# Mutating a nanobody against a STAS-like domain

The target was a STAS-like domain-containing protein from an unclassified Rhodoferax, possibly one domain of a longer chain. The site spanned helices and neighboring strands, mixing hydrophobic and charged side chains. All structures and outcomes described here are unverified predictions from a structural model.

Target sequence: MTTQIALHQYAIGRMLCMRCSAVPIRKTIELAFENEREVIVNFTGVEVTQSFVDELLGALILRDGPEIMQRLILKGCSEQTRGIVKFVAADRAEQFLLATH

Starting nanobody: QVQLQESGGGLVQAGGSLRLSCAASGTTVSDYDMGWYRQAPGKQREWVAGIYDNGNTGYADFVKGRFTISRDNAKNTVFLQMNSLKPEDTAVYYCNRQTVLRSYPGGPWGKGTQVTVSS

Numbering is sequential along each chain, not an antibody scheme. Initially, the nanobody's Asp31 formed a salt bridge with target Lys75, its Asp33 and Asp53 with target Arg82, and its Arg97 with target Glu38. Its CDR3 loop lay across the target's helices. Each variant mutated the working design, meaning the best nanobody so far.

## 1. Positions 101, 103 and 106

Together, Leu101 to Phe, Ser103 to Asn and Gly106 to Leu were predicted to destabilize the complex. Phe101 exchanged target Ala90 for Ile61 and Ala93, and Asn103, like serine, had no lasting partner. Leu106 settled against target Gln70 and Ile73, while the nanobody's Thr99 lost Gln70, suggesting competition for that surface. The starting design was kept.

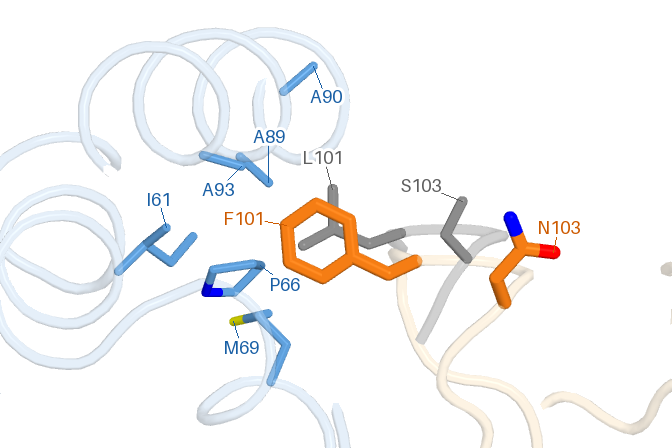
Leu101 to Phe and Ser103 to Asn (old side chains gray, new orange), with target Ile61, Pro66, Met69 and Ala89 in blue. The close-ups each come from a single predicted structure, whose polar contacts are dashed; a bond that most other predictions lack is treated as absent in the text.

## 2. Positions 99, 101 and 103

When Thr99 to Ser, Leu101 to Phe and Ser103 to Asn were introduced, predicted binding improved. The pose shifted, and Ser99 left target Met69 and Gln70 to hydrogen-bond with the Leu72 backbone. Phe101 reached target Leu74 and Val85, hydrophobic partners suited to an aromatic ring. No mutation could be credited alone, and all three entered the working design.

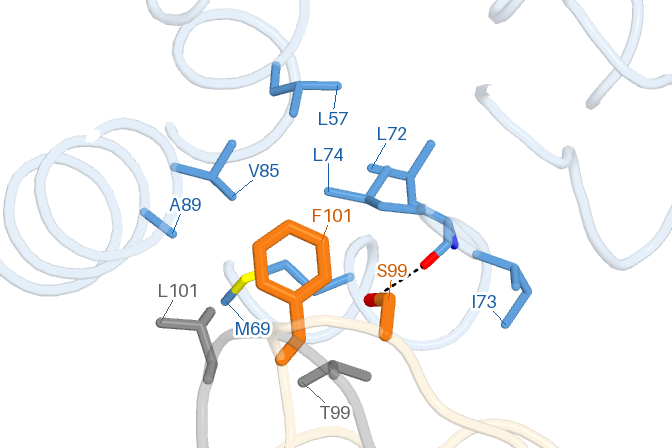
Leu101 to Phe and Thr99 to Ser, with target Met69, Leu72, Leu74 and Val85.

## 3. Position 106

For Gly106 to Leu alone, we'd expect much weaker binding than the working design's. Glycine had only grazed target Glu38 and Gln70, whereas leucine pressed against Gln70 and Ile73. Meanwhile the nanobody's Phe101 lost target Leu74, and its Tyr32 lost Ile40 and Lys75. The added bulk apparently disturbed better contacts in this loop, and it was not kept.

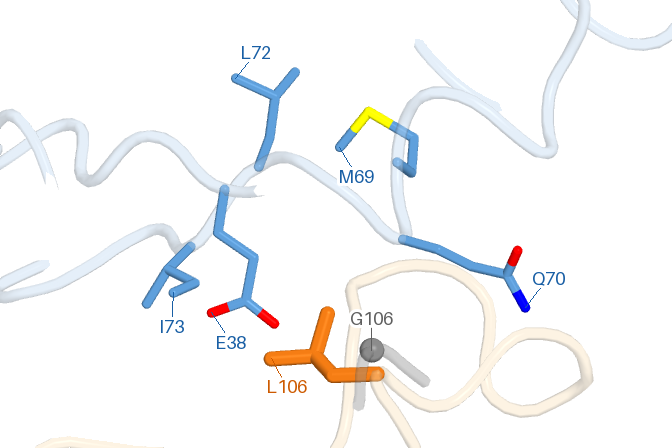
Gly106 to Leu, with target Glu38, Gln70 and Ile73.

## 4. Positions 58, 104 and 106

Gly58 to Lys, Tyr104 to Thr and Gly106 to Leu greatly stabilized the modelled complex. Lys58 made no lasting contact, and Thr104 gave up tyrosine's hold on target Pro66, Glu67 and Met69. In a shifted pose, Leu106 lay against target Gln70 and hydrogen-bonded to it through its own backbone. Phe101 now nestled among target Leu57, Ile61, Met69, Leu72, Leu74, Val85 and Ala89.

Removing the tyrosine may have let the loop accommodate leucine, though this was not tested separately. This became the working design.

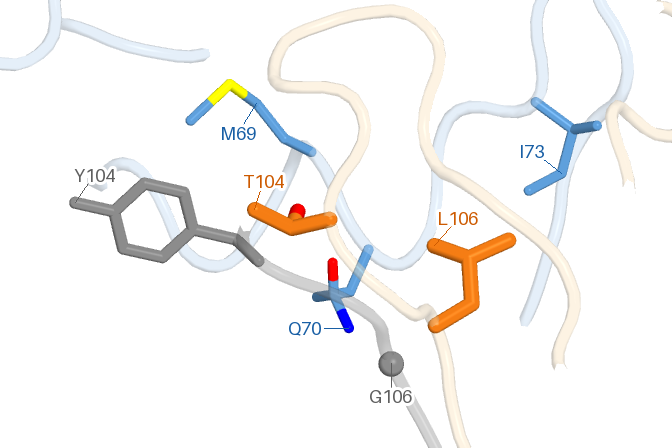
Tyr104 to Thr and Gly106 to Leu near target Met69, Gln70 and Ile73, with the old binder laid onto the new pose.

## 5. Positions 102, 103 and 104

With Arg102 to Ile, Asn103 to Gly and Thr104 to Arg, predicted binding declined sharply. Position 102 lost target Met69, position 103 lost its hydrogen bond to target Lys86, and Arg104 merely brushed target Gln70. The nanobody's Val100 also lost its backbone bond to Lys86, so the loop probably lacked anchorage. The variant was dropped.

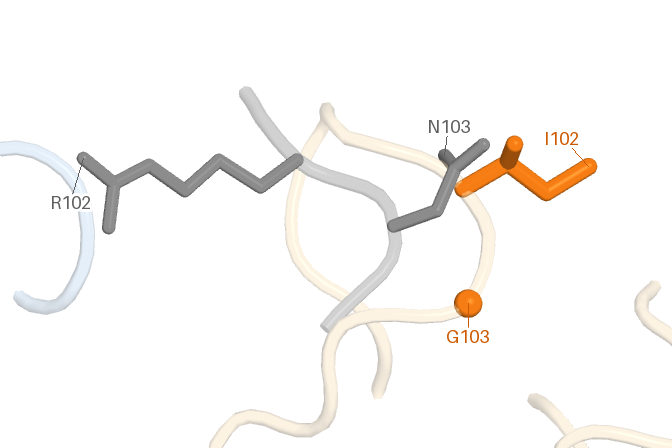
Arg102 to Ile and Asn103 to Gly, with the old binder laid onto the new pose and no target residue close enough to draw.

## 6. Positions 99, 101 and 106

Ser99 to Thr, Phe101 to Leu and Leu106 to Arg gave weaker expected binding than the working design's. The pose shifted, Thr99 rested on target Met69 and Gln70, and Arg106 gained a salt bridge to target Glu38 and bonds to the Gln70 and Leu72 backbones. Leu101, however, lost most of the hydrophobic pocket, which may have outweighed those gains. None was retained.

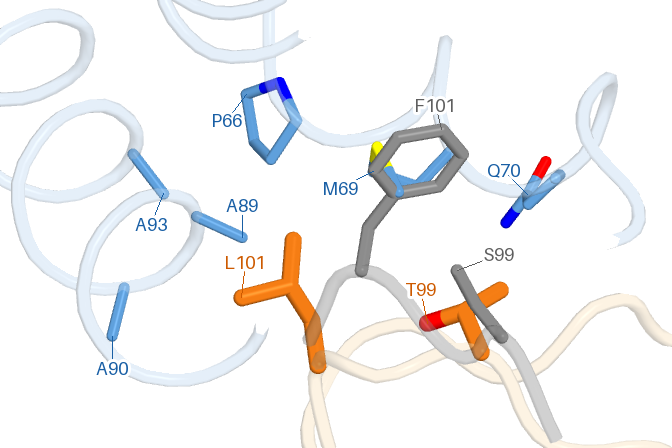
Phe101 to Leu and Ser99 to Thr near target Pro66, Met69, Gln70 and Ala89, with the old binder laid onto the new pose.

## 7. Position 102

Arg102 to Leu was predicted to destabilize the complex. Arginine had lain against target Met69, which the shorter leucine scarcely reached. The nanobody's Val100 and Asn103 both lost their hydrogen bonds to target Lys86, suggesting that arginine helped position the loop. Arg102 stayed.

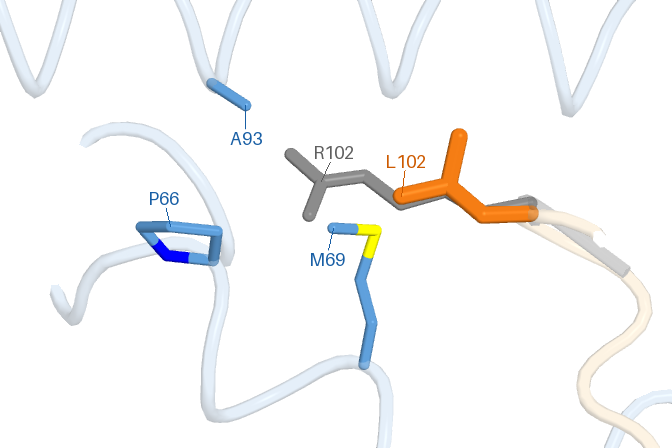
Arg102 to Leu, with target Pro66, Met69 and Ala93.

## 8. Position 101

When Phe101 to Trp was introduced, modelled binding declined. Tryptophan kept target Met69 and Ala89 and added Ala90 and Ala93, but lost Leu57, Ile61, Leu72, Leu74 and Val85. The double ring seemed too large for the pocket, and phenylalanine was retained.

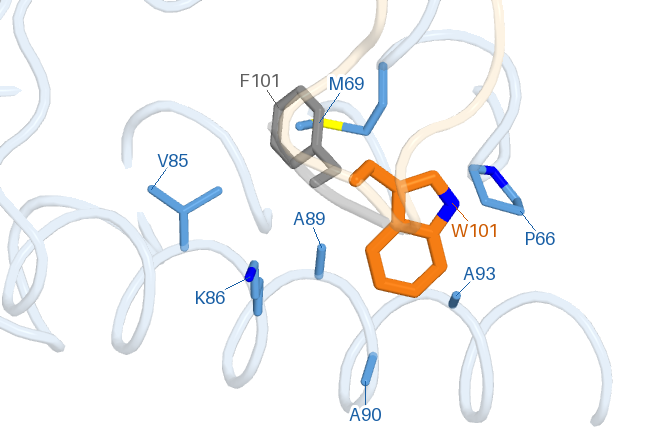
Phe101 to Trp, with target Met69, Ala89, Ala90 and Ala93.

## 9. Position 101

For Phe101 to Leu, we'd expect far weaker binding than the working design's. Leucine touched target Met69, Val85, Lys86 and Ala89 but missed Leu57, Ile61, Leu72 and Leu74. The nanobody's Tyr32 also lost its hydrogen bond to target Glu38. Hydrophobicity apparently did not suffice without the ring's reach and shape, so Phe101 stayed.

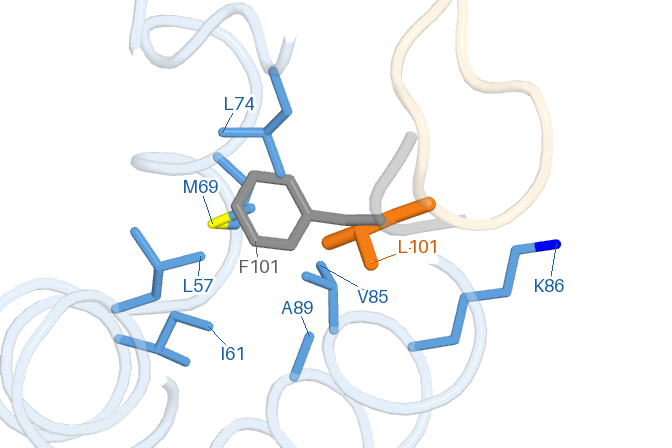
Phe101 to Leu, with target Leu57, Ile61, Met69, Leu74 and Val85.

## 10. Positions 30, 101 and 105

Ser30 to Asn, Phe101 to Leu and Pro105 to Ala strongly destabilized the predicted complex. Asn30 lost a faint contact with target Lys75, and neighboring Asp31 lost its salt bridge there. Ala105, like proline, only skimmed target Gln70. Leu101 again missed much of the pocket, which could by itself account for the loss. All were discarded.

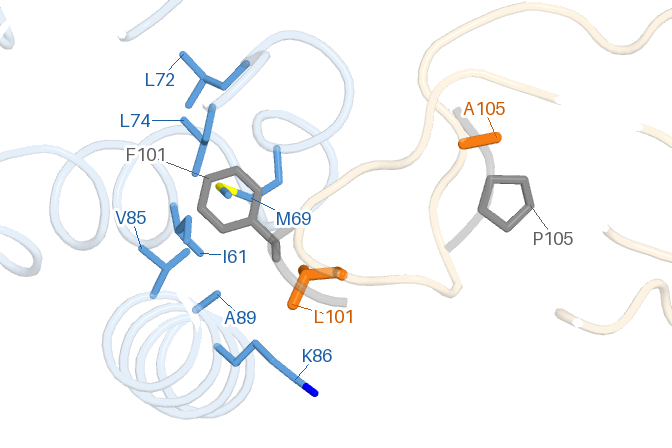
Phe101 to Leu and Pro105 to Ala, with target Met69, Lys86 and Ala89.

## 11. Position 106

With Leu106 to His, computed binding declined. Histidine bonded to the backbone of target Gln70 and touched Ile73, but leucine's own backbone bond was gone. The nanobody's Tyr32 lost its bond to target Glu38, while its Asn56 regained one to target Glu79. These trades did not clearly explain the decline. Leu106 stayed.

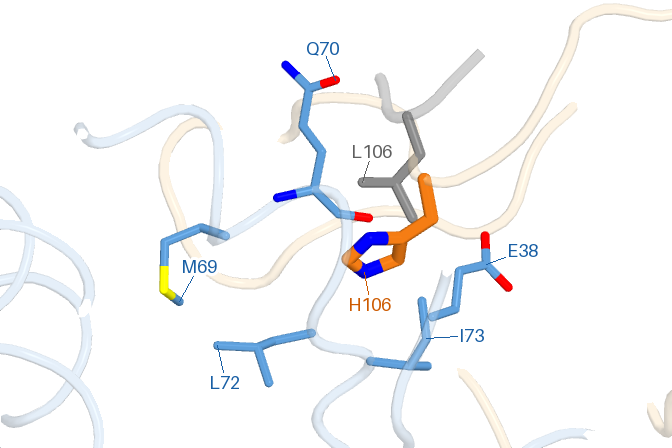
Leu106 to His, with target Glu38, Gln70 and Ile73.

## 12. Positions 52, 101 and 106

Tyr52 to Val, Phe101 to Ile and Leu106 to Thr gave much weaker expected binding than the working design's. The original side chains had met target Arg82, the hydrophobic pocket and Gln70, respectively. All three shrank, and the nanobody could not be placed reliably, so no new contacts could be read. The variant was dropped.

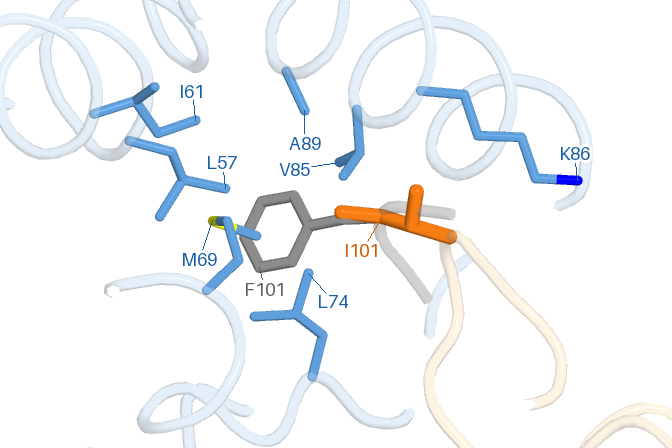
Phe101 to Ile, with target Leu57, Ile61, Met69 and Leu74.

## 13. Positions 58, 99 and 103

Lys58 to Gly, Ser99 to Thr and Asn103 to Gly were predicted to destabilize the complex severely. Again, no trustworthy placement emerged. Glycine could not supply Asn103's side-chain bonding to target Lys86, but Lys58 and Ser99 had made little or no contact, leaving the cause uncertain. None was kept.

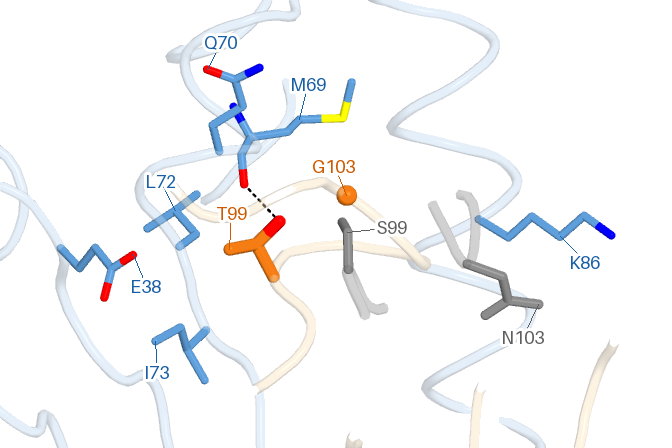
Ser99 to Thr and Asn103 to Gly, with target Met69, Gln70 and Lys86.

## 14. Position 33

When Asp33 to Trp was introduced, predicted binding fell steeply. Aspartate's salt bridge to target Arg82 disappeared, as did that of the nanobody's Asp53. The pose moved, bringing Trp33 to target Gln50 and Ser51. A small acid apparently suited the arginine far better than a bulky neutral ring, and Asp33 stayed.

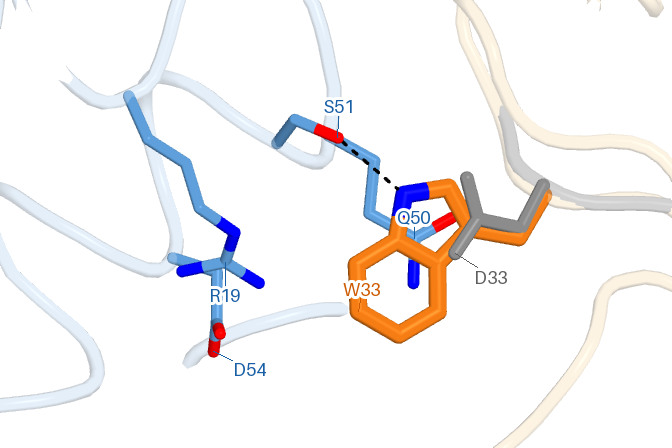
Asp33 to Trp near target Gln50 and Ser51, with the old binder laid onto the new pose.

## 15. Position 98

For Gln98 to Glu, we'd expect stronger binding than the working design's. Neither residue touched the target steadily, so the contacts did not explain the gain. The added negative charge might have acted on loop shape or at longer range. Glu98 joined the working design.

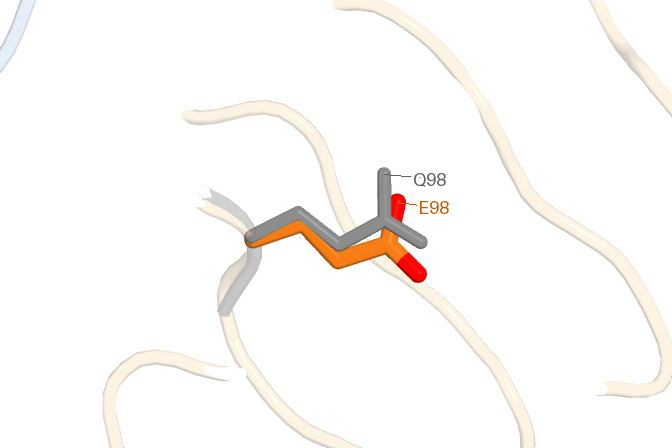
Gln98 to Glu, with no target residue close enough to draw.

## 16. Positions 52, 100 and 102

Tyr52 to Asp, Val100 to Glu and Arg102 to Trp greatly destabilized the modelled complex. In a shifted pose, Asp52 lost target Arg82, while Glu100 formed a salt bridge with it but gave up valine's contacts with Leu74 and Lys86. Trp102 spread from target Met69 to Leu74 and Ala89. These gains seemingly could not offset the losses, which included the bridge from the nanobody's Asp31 to target Lys75. None was kept.

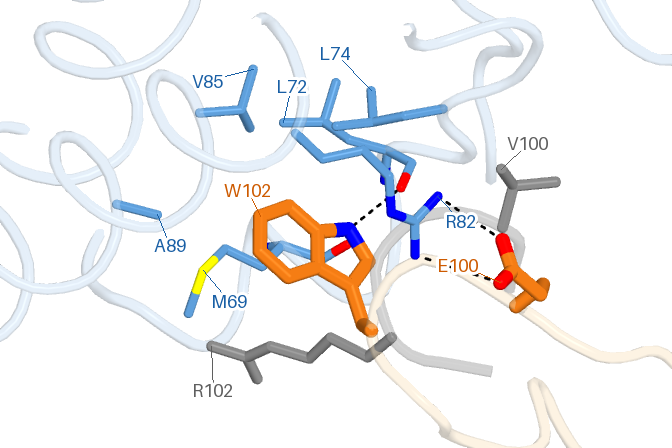
Arg102 to Trp and Val100 to Glu near target Met69, Leu74 and Arg82, with the old binder laid onto the new pose.

## What the predictions favor

Variant 15 was the best overall, with a confidently modelled interface and far stronger predicted binding than the start. It carried Lys58, Glu98, Ser99, Phe101, Asn103, Thr104 and Leu106.

Final nanobody: QVQLQESGGGLVQAGGSLRLSCAASGTTVSDYDMGWYRQAPGKQREWVAGIYDNGNTKYADFVKGRFTISRDNAKNTVFLQMNSLKPEDTAVYYCNRESVFRNTPLGPWGKGTQVTVSS

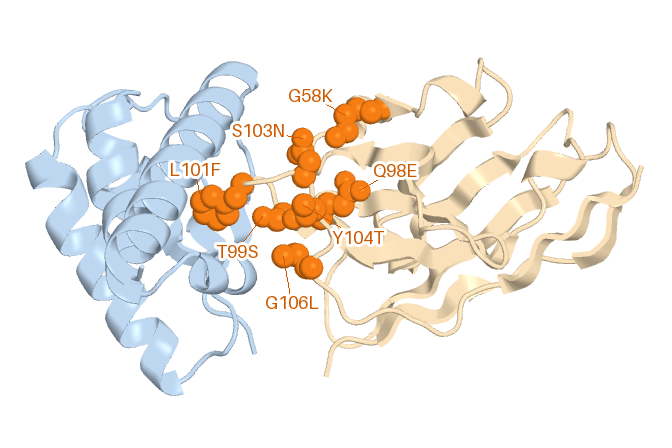
The final complex, with the target pale blue, the binder pale orange and side chains differing from the start as orange spheres.

The predictions favored phenylalanine at binder position 101, filling the target pocket of Leu57, Ile61, Met69, Leu72, Leu74, Val85 and Ala89. Around it, they favored the binder's Arg102 against target Met69, with its Val100 backbone and Asn103 bonding to target Lys86. Leu106 suited target Gln70, but only in the design that also carried Lys58 and Thr104. Glu98 helped without a visible contact.

The favored design also kept complementary charges: binder Asp33 and Asp53 at target Arg82, Asp31 at target Lys75, and Arg97 at target Glu38. The binder's Tyr52 and Tyr32 supported the Arg82 and Glu38 pairings, respectively.

In this setting, the predictions argued against leucine or tryptophan at binder position 101, leucine at 102, histidine at 106 and tryptophan at 33, and against buying new contacts at the expense of the pocket or the salt bridges.